# Nanobody design against a Moraxella plasmid stabilisation system protein

The target is a plasmid stabilisation system protein from Moraxella.

Target sequence: MPQLKLSQNAVANLAELDLSAAALDKLSKAFDLVCVFPNAGQLSERAKEQGENMREKSVRVGKRGYSFLYYHNQNHDEIVVLAVKASRQNIFNILD

Starting nanobody, numbered sequentially along the chain: EVQLVESGGGLVQAGGSLRLSCVASGITLRESPNAWYRQPPGNERDWVATIYEDKTNYADSVKGRFTVSRDNAKNTLYLQMNSLEPEDTATYYCWDFNNRIWGQGTLVTVSS

The two are predicted to dock like this:
């Protein structure tokens, strides 16, 4: 089972989203889910820019929605979460 | 063993001040965003403040009254709470984003 890695960008996104405790818990469970089922997310429009197998998974918390961008690094058996956004955002915030 | 331990809660009169501490062991706080959350009696746990590197963010209800800070040498997160109101009564928790763990909480009661 792949190991979960949160990139520095994904952690910064999580901090800036003002997430409730319920949202944190559901996102954490969704991260665990994609470790069990790496293909659970849909292929991202950004797959050409960031490499193949880049996927997006959506999560609902009550009436709010979030999504995260991840890929399966098969060489190191890792799931790497690259970014997190609220569903109303059109694009992910990528920090320098 | 990874652990966050909050302290500094207590009973205080409205208008008063408290400083909360969250001491981390088994992890290094400076490498992660850290946050304070609070759970008022009978309510959900809500976000209060976040510190990441030198950047801080606050919930609107506490802006100007609360200050989050971190002492990296002591591996400790702080929340300075000024001008306390009865609505600030809650159990306060610290959170570490990298390790996805909560502390056990410290109770703050603000009386009229």
């Amino acid at each position: 089972m792949p190991q979960l890695k949160l990139s520095q960008n994904a952690v910064a996104n999580l901090a800036e989203l003002d997430l409730s405790a319920a949202a944190l818990d559901k996102l954490s469970k969704a991260f665990d889910l994609v470790c069990v089922f790496p293909n659970a997310g849909q292929l991202s429009e950004r797959a050409k820019e960031q490499g193949e197998n880049m996927r997006e998974k959506s999560v609902r918390v009550g009436k709010r929605g979030y999504s995260f961008l991840y890929y399966h690094n098969q060489n190191h058996d890792e799931i790497v979460v690259l970014a997190v956004k609220a569903s109303r955002q059109n694009i992910f915030n990528i920090l320098d | 063993e990874v652990q966050l331990v909050e302290s500094g809660g207590g009973l205080v009169q409205a208008g008063g001040s408290l400083r909360l501490s969250c001491v981390a062991s088994g992890i290094t706080l400076r490498e992660s965003p850290n946050a304070w959350y609070r759970q008022p009696p009978g309510n959900e746990r809500d976000w209060v403040a976040t510190i990441y590197e030198d950047k801080t963010n606050y919930a609107d209800s506490v802006k100007g009254r609360f200050t989050v800070s971190r002492d990296n040498a002591k591996n400790t997160l702080y929340l300075q709470m000024n001008s306390l109101e009865p609505e600030d009564t809650a159990t306060y928790y610290c959170w570490d984003f990298n390790n996805r763990i909560w502390g056990q909480g410290t109770l703050v009661t603000v009386s009229s």

All structures here are computed, and every statement about binding is a prediction from those models rather than a measurement.

## CDR3 and CDR1 against the target's helices

Round 1 makes two CDR3 replacements in the starting design, which serves as the reference: F97L and R100S. F97 rests against target L14, A15 and L24, while R100 hydrogen-bonds to target S28 and forms a salt bridge with target D32. Predicted binding is reduced. The variant cannot be placed reliably, so its contacts are unknown. Losing the ring, the charge or both could be responsible.

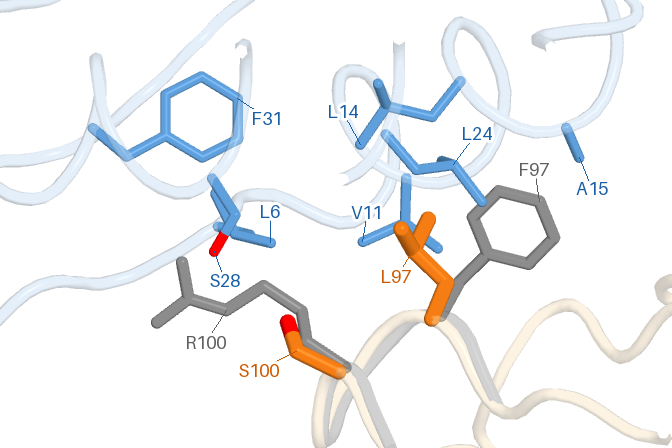
F97L and R100S laid onto the reference pose, with old side chains in gray, new ones in orange and target residues, including L14, L24 and S28, in blue. These views use one predicted model apiece and draw its polar contacts as dashes; some don't hold up in repeat predictions, and the text doesn't count them.

Round 2 combines F97V with P33F in CDR1, where the proline lies against target V11 and A15. The pair is predicted to be deleterious, and the binding geometry is uncertain. Phenylalanine may crowd position 33, and valine may be too short to reach what F97 touches, but the effects cannot be separated.

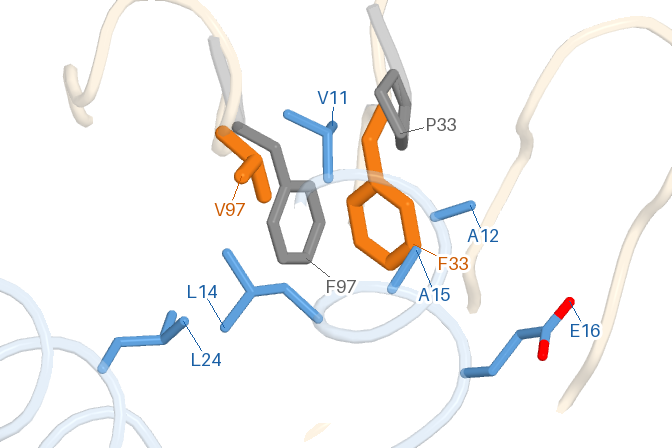
P33F and F97V laid onto the reference pose, near target V11, L14, A15 and L24.

In round 3, W95L changes a CDR3 tryptophan that contacts target L24. Predicted binding is reduced, and no dependable pose emerges. Leucine is also hydrophobic, so the size or flat shape of the indole probably matters.

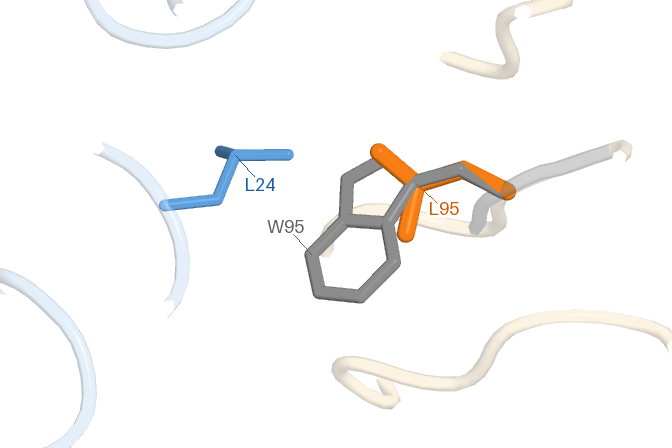
W95L laid onto the reference pose, beside target L24.

Round 4 tries W95M at the same contact with target L24. This replacement is predicted to be deleterious too, again with uncertain placement. Neither a branched nor a flexible chain stands in for the ring, which may both cover L24 and support neighbouring binder residues.

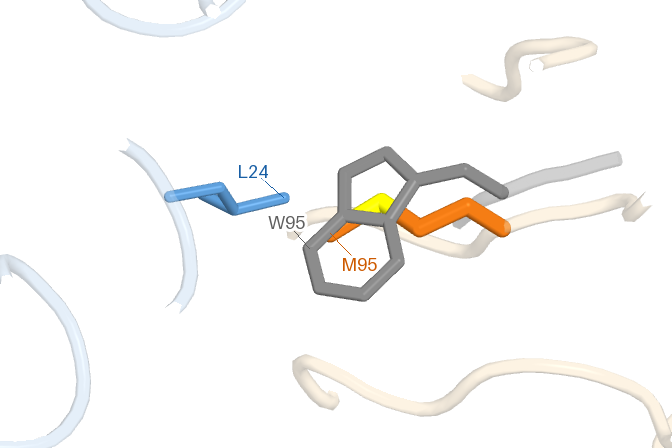
W95M beside target L24.

Round 5 pairs E31D in CDR1 with N98K in CDR3. E31 has no lasting contact with the target, and N98 only grazes target V11. Predicted binding is improved, and the variant becomes the reference. D31 also lacks a stable contact at this stage, but K98 now lies against V11. Lysine's hydrocarbon stem plausibly suits valine better than a short amide does, although neither replacement is tested alone.

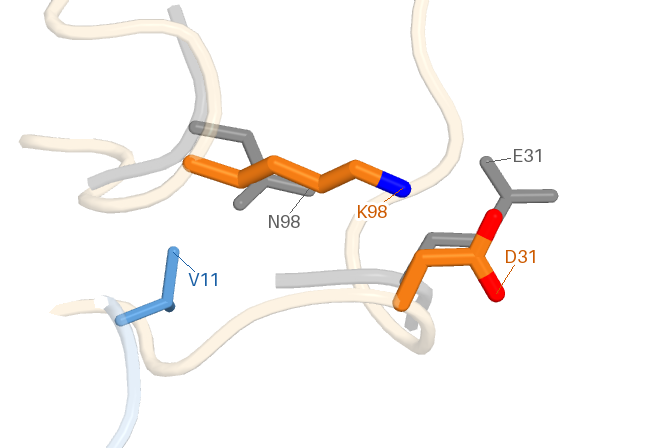
E31D and N98K, with target V11.

Round 6 makes P33L on its own, changing the residue that faces target V11 and A15. Predicted binding is sharply reduced, and the model finds no trustworthy arrangement. Together with the earlier phenylalanine variant, this suggests little room for bulk where the nanobody meets the helix.

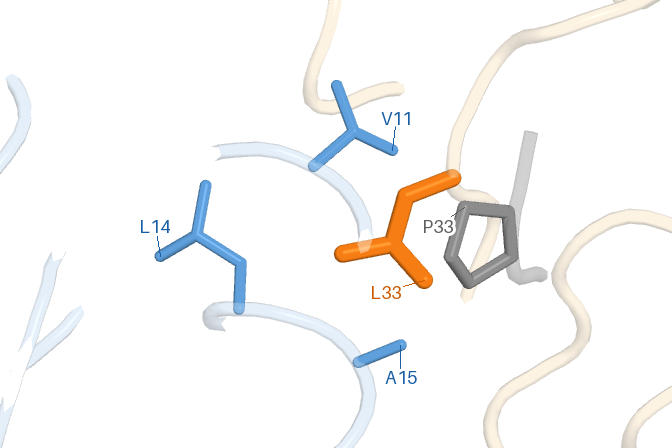
P33L near target V11, L14 and A15.

## CDR2 along the first helix and its following loop

Round 7 introduces N57R in CDR2, where the asparagine just brushes target D18. Predicted binding is greatly improved, and R57 is carried forward. The arginine forms a salt bridge with target D18, lies along target E16 and hydrogen-bonds to the backbone of target A15. Its reach and positive charge appear well matched to this acidic stretch, where the helix ends and backbone carbonyls tend to be available.

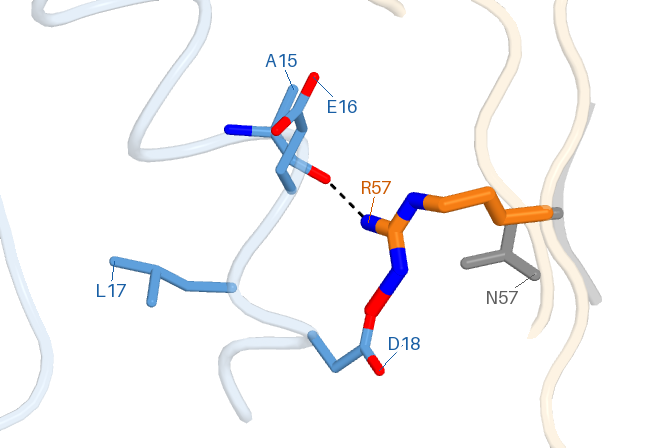
N57R with target A15, E16, L17 and D18.

Round 8 makes Y52H and T56L, both in CDR2. Y52 sits against target A12, while T56 makes no consistent target contact. The combination is predicted to be beneficial, and both replacements join the reference. H52 keeps the A12 contact, L56 remains unengaged, and binder K55 gains a salt bridge with target E16. A small shift of the loop could explain this, but either replacement might cause it.

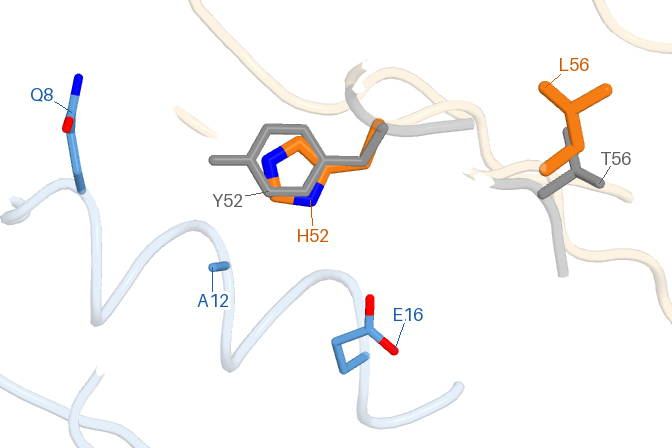
Y52H and T56L with target Q8, A12 and E16.

## The surface around target V11 and A15

Round 9 puts P33A at the proline's contact with target V11 and A15. Predicted binding is improved, making this the new reference. A33 itself touches those residues only lightly. However, binder T50 and H52 gain contact with target A15, binder R100 trades target L6 for F31, and binder W47 leaves target D18. A smaller residue may let the surrounding surface settle against the helix, consistent with the results for leucine and phenylalanine. Freeing the backbone from proline's ring could also contribute.

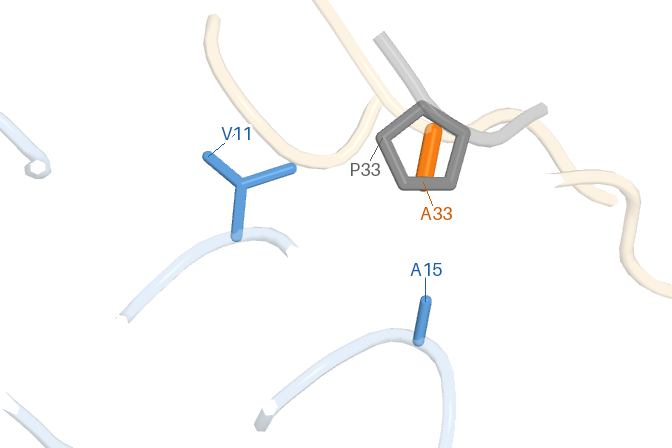
P33A facing target V11 and A15.

Round 10 combines D54T, at a CDR2 position with no persistent target contact, and K98L, at the lysine lying on target V11. Predicted binding is essentially unchanged, so the reference stays. T54 remains unengaged, L98 reaches target L6 as well as V11, and binder R100 also meets L6. The added contacts bring no evident gain, and position 98 does not seem to need a charge.

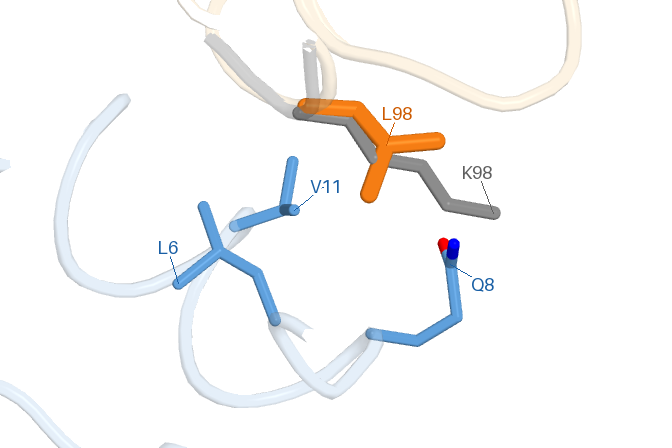
K98L with target L6, Q8 and V11.

Round 11 pairs H52Y with F97L. H52 contacts target A12 and A15, and F97 spans target L14, A15 and L24. The predicted effect is strongly deleterious. Y52 keeps the histidine's partners and adds target V11, but L97 touches only target V11 and L14. Binder T50 loses target A15, while binder K98 gains a hydrogen bond to target Q8. Leucine apparently cannot bridge the two helices as the ring does, though restoring tyrosine may add to the cost.

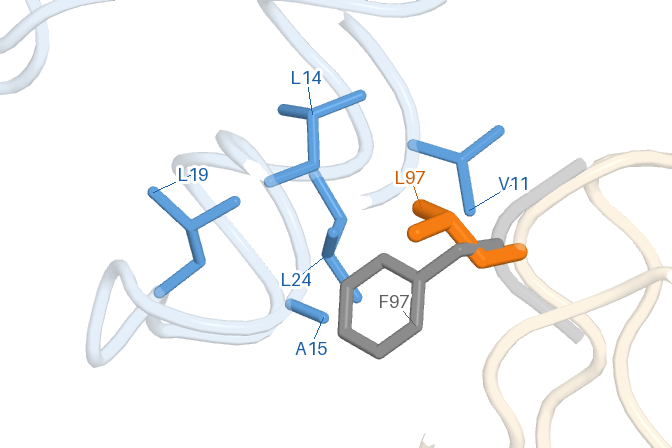
F97L among target V11, L14, A15, L19 and L24.

## CDR1 at the edge of the site

Round 12 makes T28I at a CDR1 position that does not regularly touch the target. The replacement is predicted to be neutral and is not retained. I28 stays out of contact as well, so its extra hydrophobic surface presumably has nothing to cover.

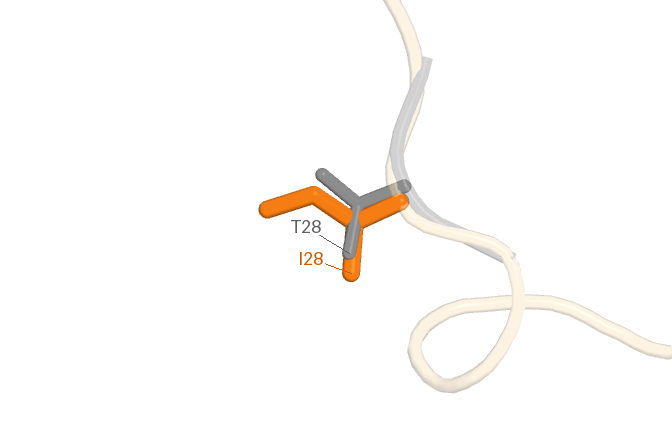
T28I, with no target residue close enough to draw.

## The hydrophobic patch and its acidic flanks

Round 13 combines R57M and F97Y. R57 engages target A15, E16 and D18, and F97 covers target L14, A15 and L24. Predicted binding is reduced. M57 keeps only the E16 contact, giving up the salt bridge and backbone hydrogen bond, and binder H52 loses target A15. Y97 retains the phenylalanine's partners. The missing arginine interactions are the likelier cause given round 7, but a hydroxyl in a hydrophobic patch could also be costly.

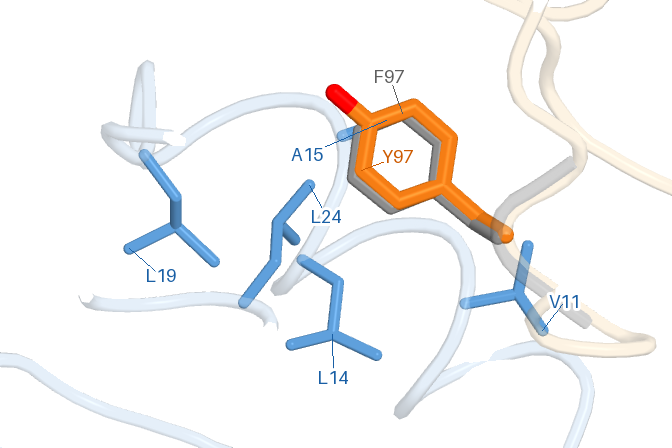
F97Y among target V11, L14, A15, L19 and L24.

Round 14 makes D31E and F97L. In the current reference, the backbone of D31 hydrogen-bonds to target Q8, and F97 lies across target L14, A15 and L24. Together the replacements are predicted to be deleterious. E31 only skims Q8, and L97 again settles on target V11 and L14, away from A15 and L24. Binder R100 loses target F31, while binder W47 gains target D18 and binder R57 forms a salt bridge with target E16. The recurring shift at position 97 points toward leucine, without isolating it.

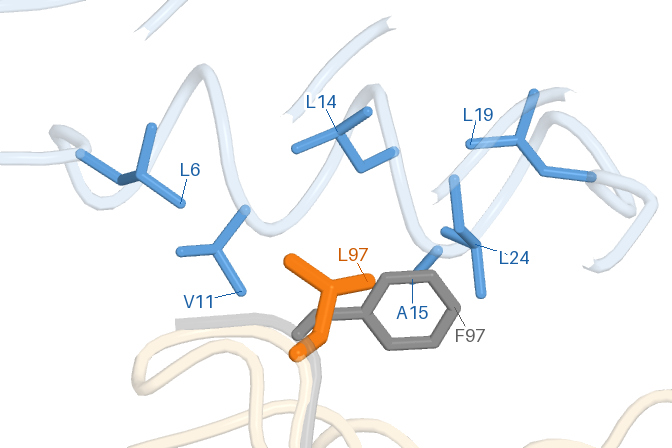
F97L with target residues including V11, L14, A15 and L24.

Round 15 pairs T50F in CDR2 with R100V. T50 contacts target A15. R100 lies on target S28 and F31, hydrogen-bonds to the side chain and backbone of S28, and forms a salt bridge with target D32. Predicted binding is greatly reduced. F50 still meets A15 and V100 touches target L6, S28 and F31, but the arginine's polar interactions disappear. Binder H52 loses target A15 and binder R57 stops lying along target E16, although binder W102 gains a hydrogen bond to target D25. Crowding at position 50 and loss of the charge pair are both plausible causes.

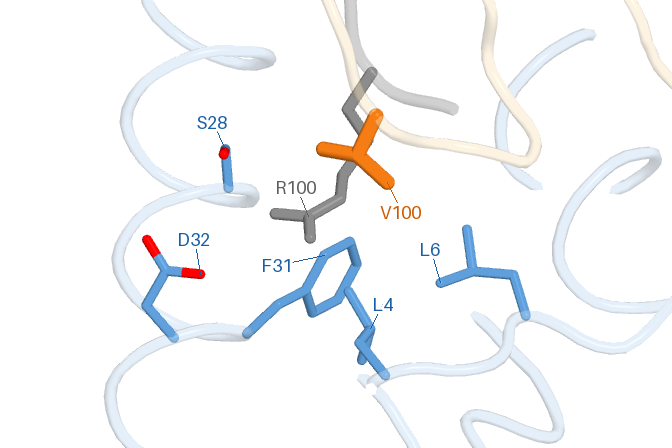
R100V with target L4, L6, S28, F31 and D32.

Round 16 tests F97R alone, at the contact with target L14, A15 and L24. It is predicted to be strongly deleterious, and the complex has no well-defined geometry. Burying a charge among nonpolar side chains is probably expensive, and arginine also gives up the aromatic ring.

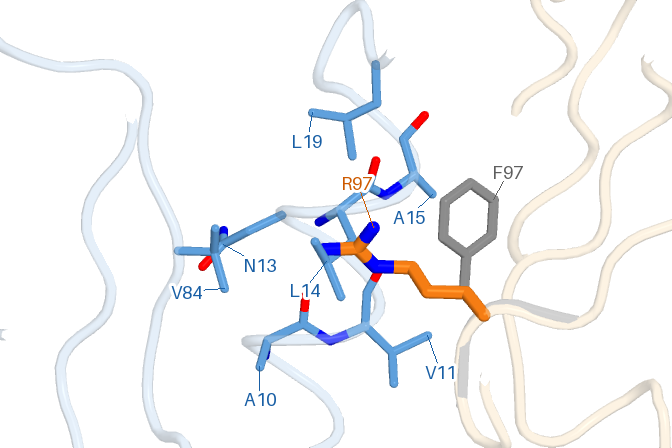
F97R laid onto the reference pose, near target V11, L14, A15 and L19.

## Contacts near target Q8 and A12

Round 17 combines D31E with H52L, changing the residue whose backbone bonds to target Q8 and the ring on target A12 and A15. Predicted binding is about unchanged, and neither replacement is kept. E31 makes only slight contact with Q8, while L52 preserves both alanine contacts. Binder R57 loses its hydrogen bond to target A15, binder W47 gains target D18, and binder R100 gains target L4 and L6. Unless the effects cancel, both replacements are tolerated, which further implicates F97L in round 14.

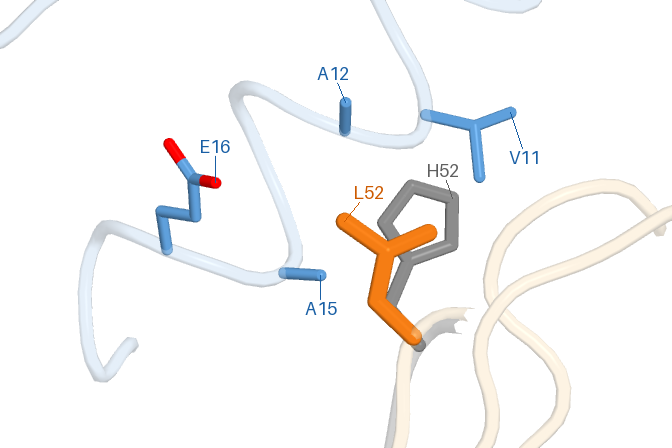
H52L with target V11, A12, A15 and E16.

Round 18 makes D31I at the same backbone contact with target Q8. The predicted effect is neutral, leaving the reference in place. I31 preserves the hydrogen bond, which does not require an acidic side chain. Binder K98 adds a hydrogen bond to Q8 and binder R100 reaches target L4 and L6, without an evident benefit.

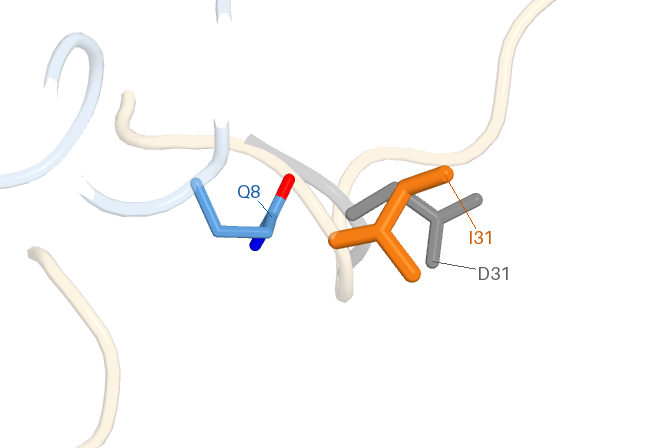
D31I beside target Q8.

## What the target wants from a binder

The best design is the reference from round 9, carrying E31D, P33A, Y52H, T56L, N57R and N98K. Its predicted binding is greatly improved over the start, and its interface is modelled with confidence.

Final sequence: EVQLVESGGGLVQAGGSLRLSCVASGITLRDSANAWYRQPPGNERDWVATIHEDKLRYADSVKGRFTVSRDNAKNTLYLQMNSLEPEDTATYYCWDFKNRIWGQGTLVTVSS

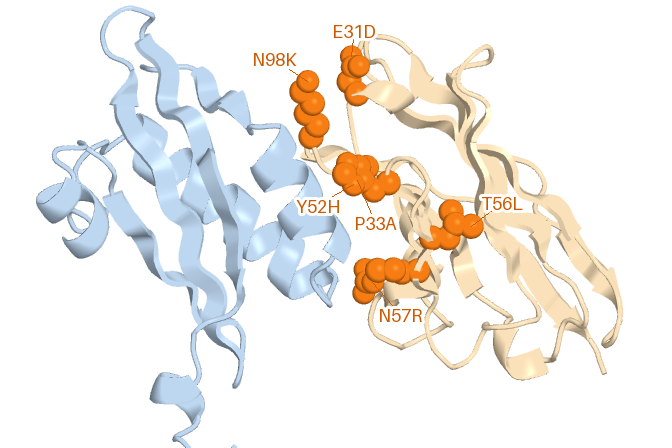
The final complex, with the target in pale blue, the binder in pale orange and side chains that differ from the start as orange spheres.

The predictions favor an aromatic centre: binder F97 across target L14, A15 and L24, with binder W95 also on L24. In the framework, Y37 and W102 contact target A21 and L24, R45 meets A21, and Y37 hydrogen-bonds to the backbone of target L19. These framework positions are untested.

Around that centre, the predictions favor long, positive side chains facing the target's acids. Binder R57 at target D18 has the clearest support. Binder K55 pairs with target E16, and binder R100 engages target S28 and D32, although R100 is only ever replaced alongside another residue.

Binder position 33, facing target V11 and A15, does best with a small alanine. Histidine or leucine appears acceptable at binder position 52, and lysine or leucine at 98, while positions 28, 31 and 54 seem permissive. The models argue against bulk at 33, aliphatic replacements for W95 or F97, and a charge at 97. They also call for caution in enlarging T50 or removing R57 or R100.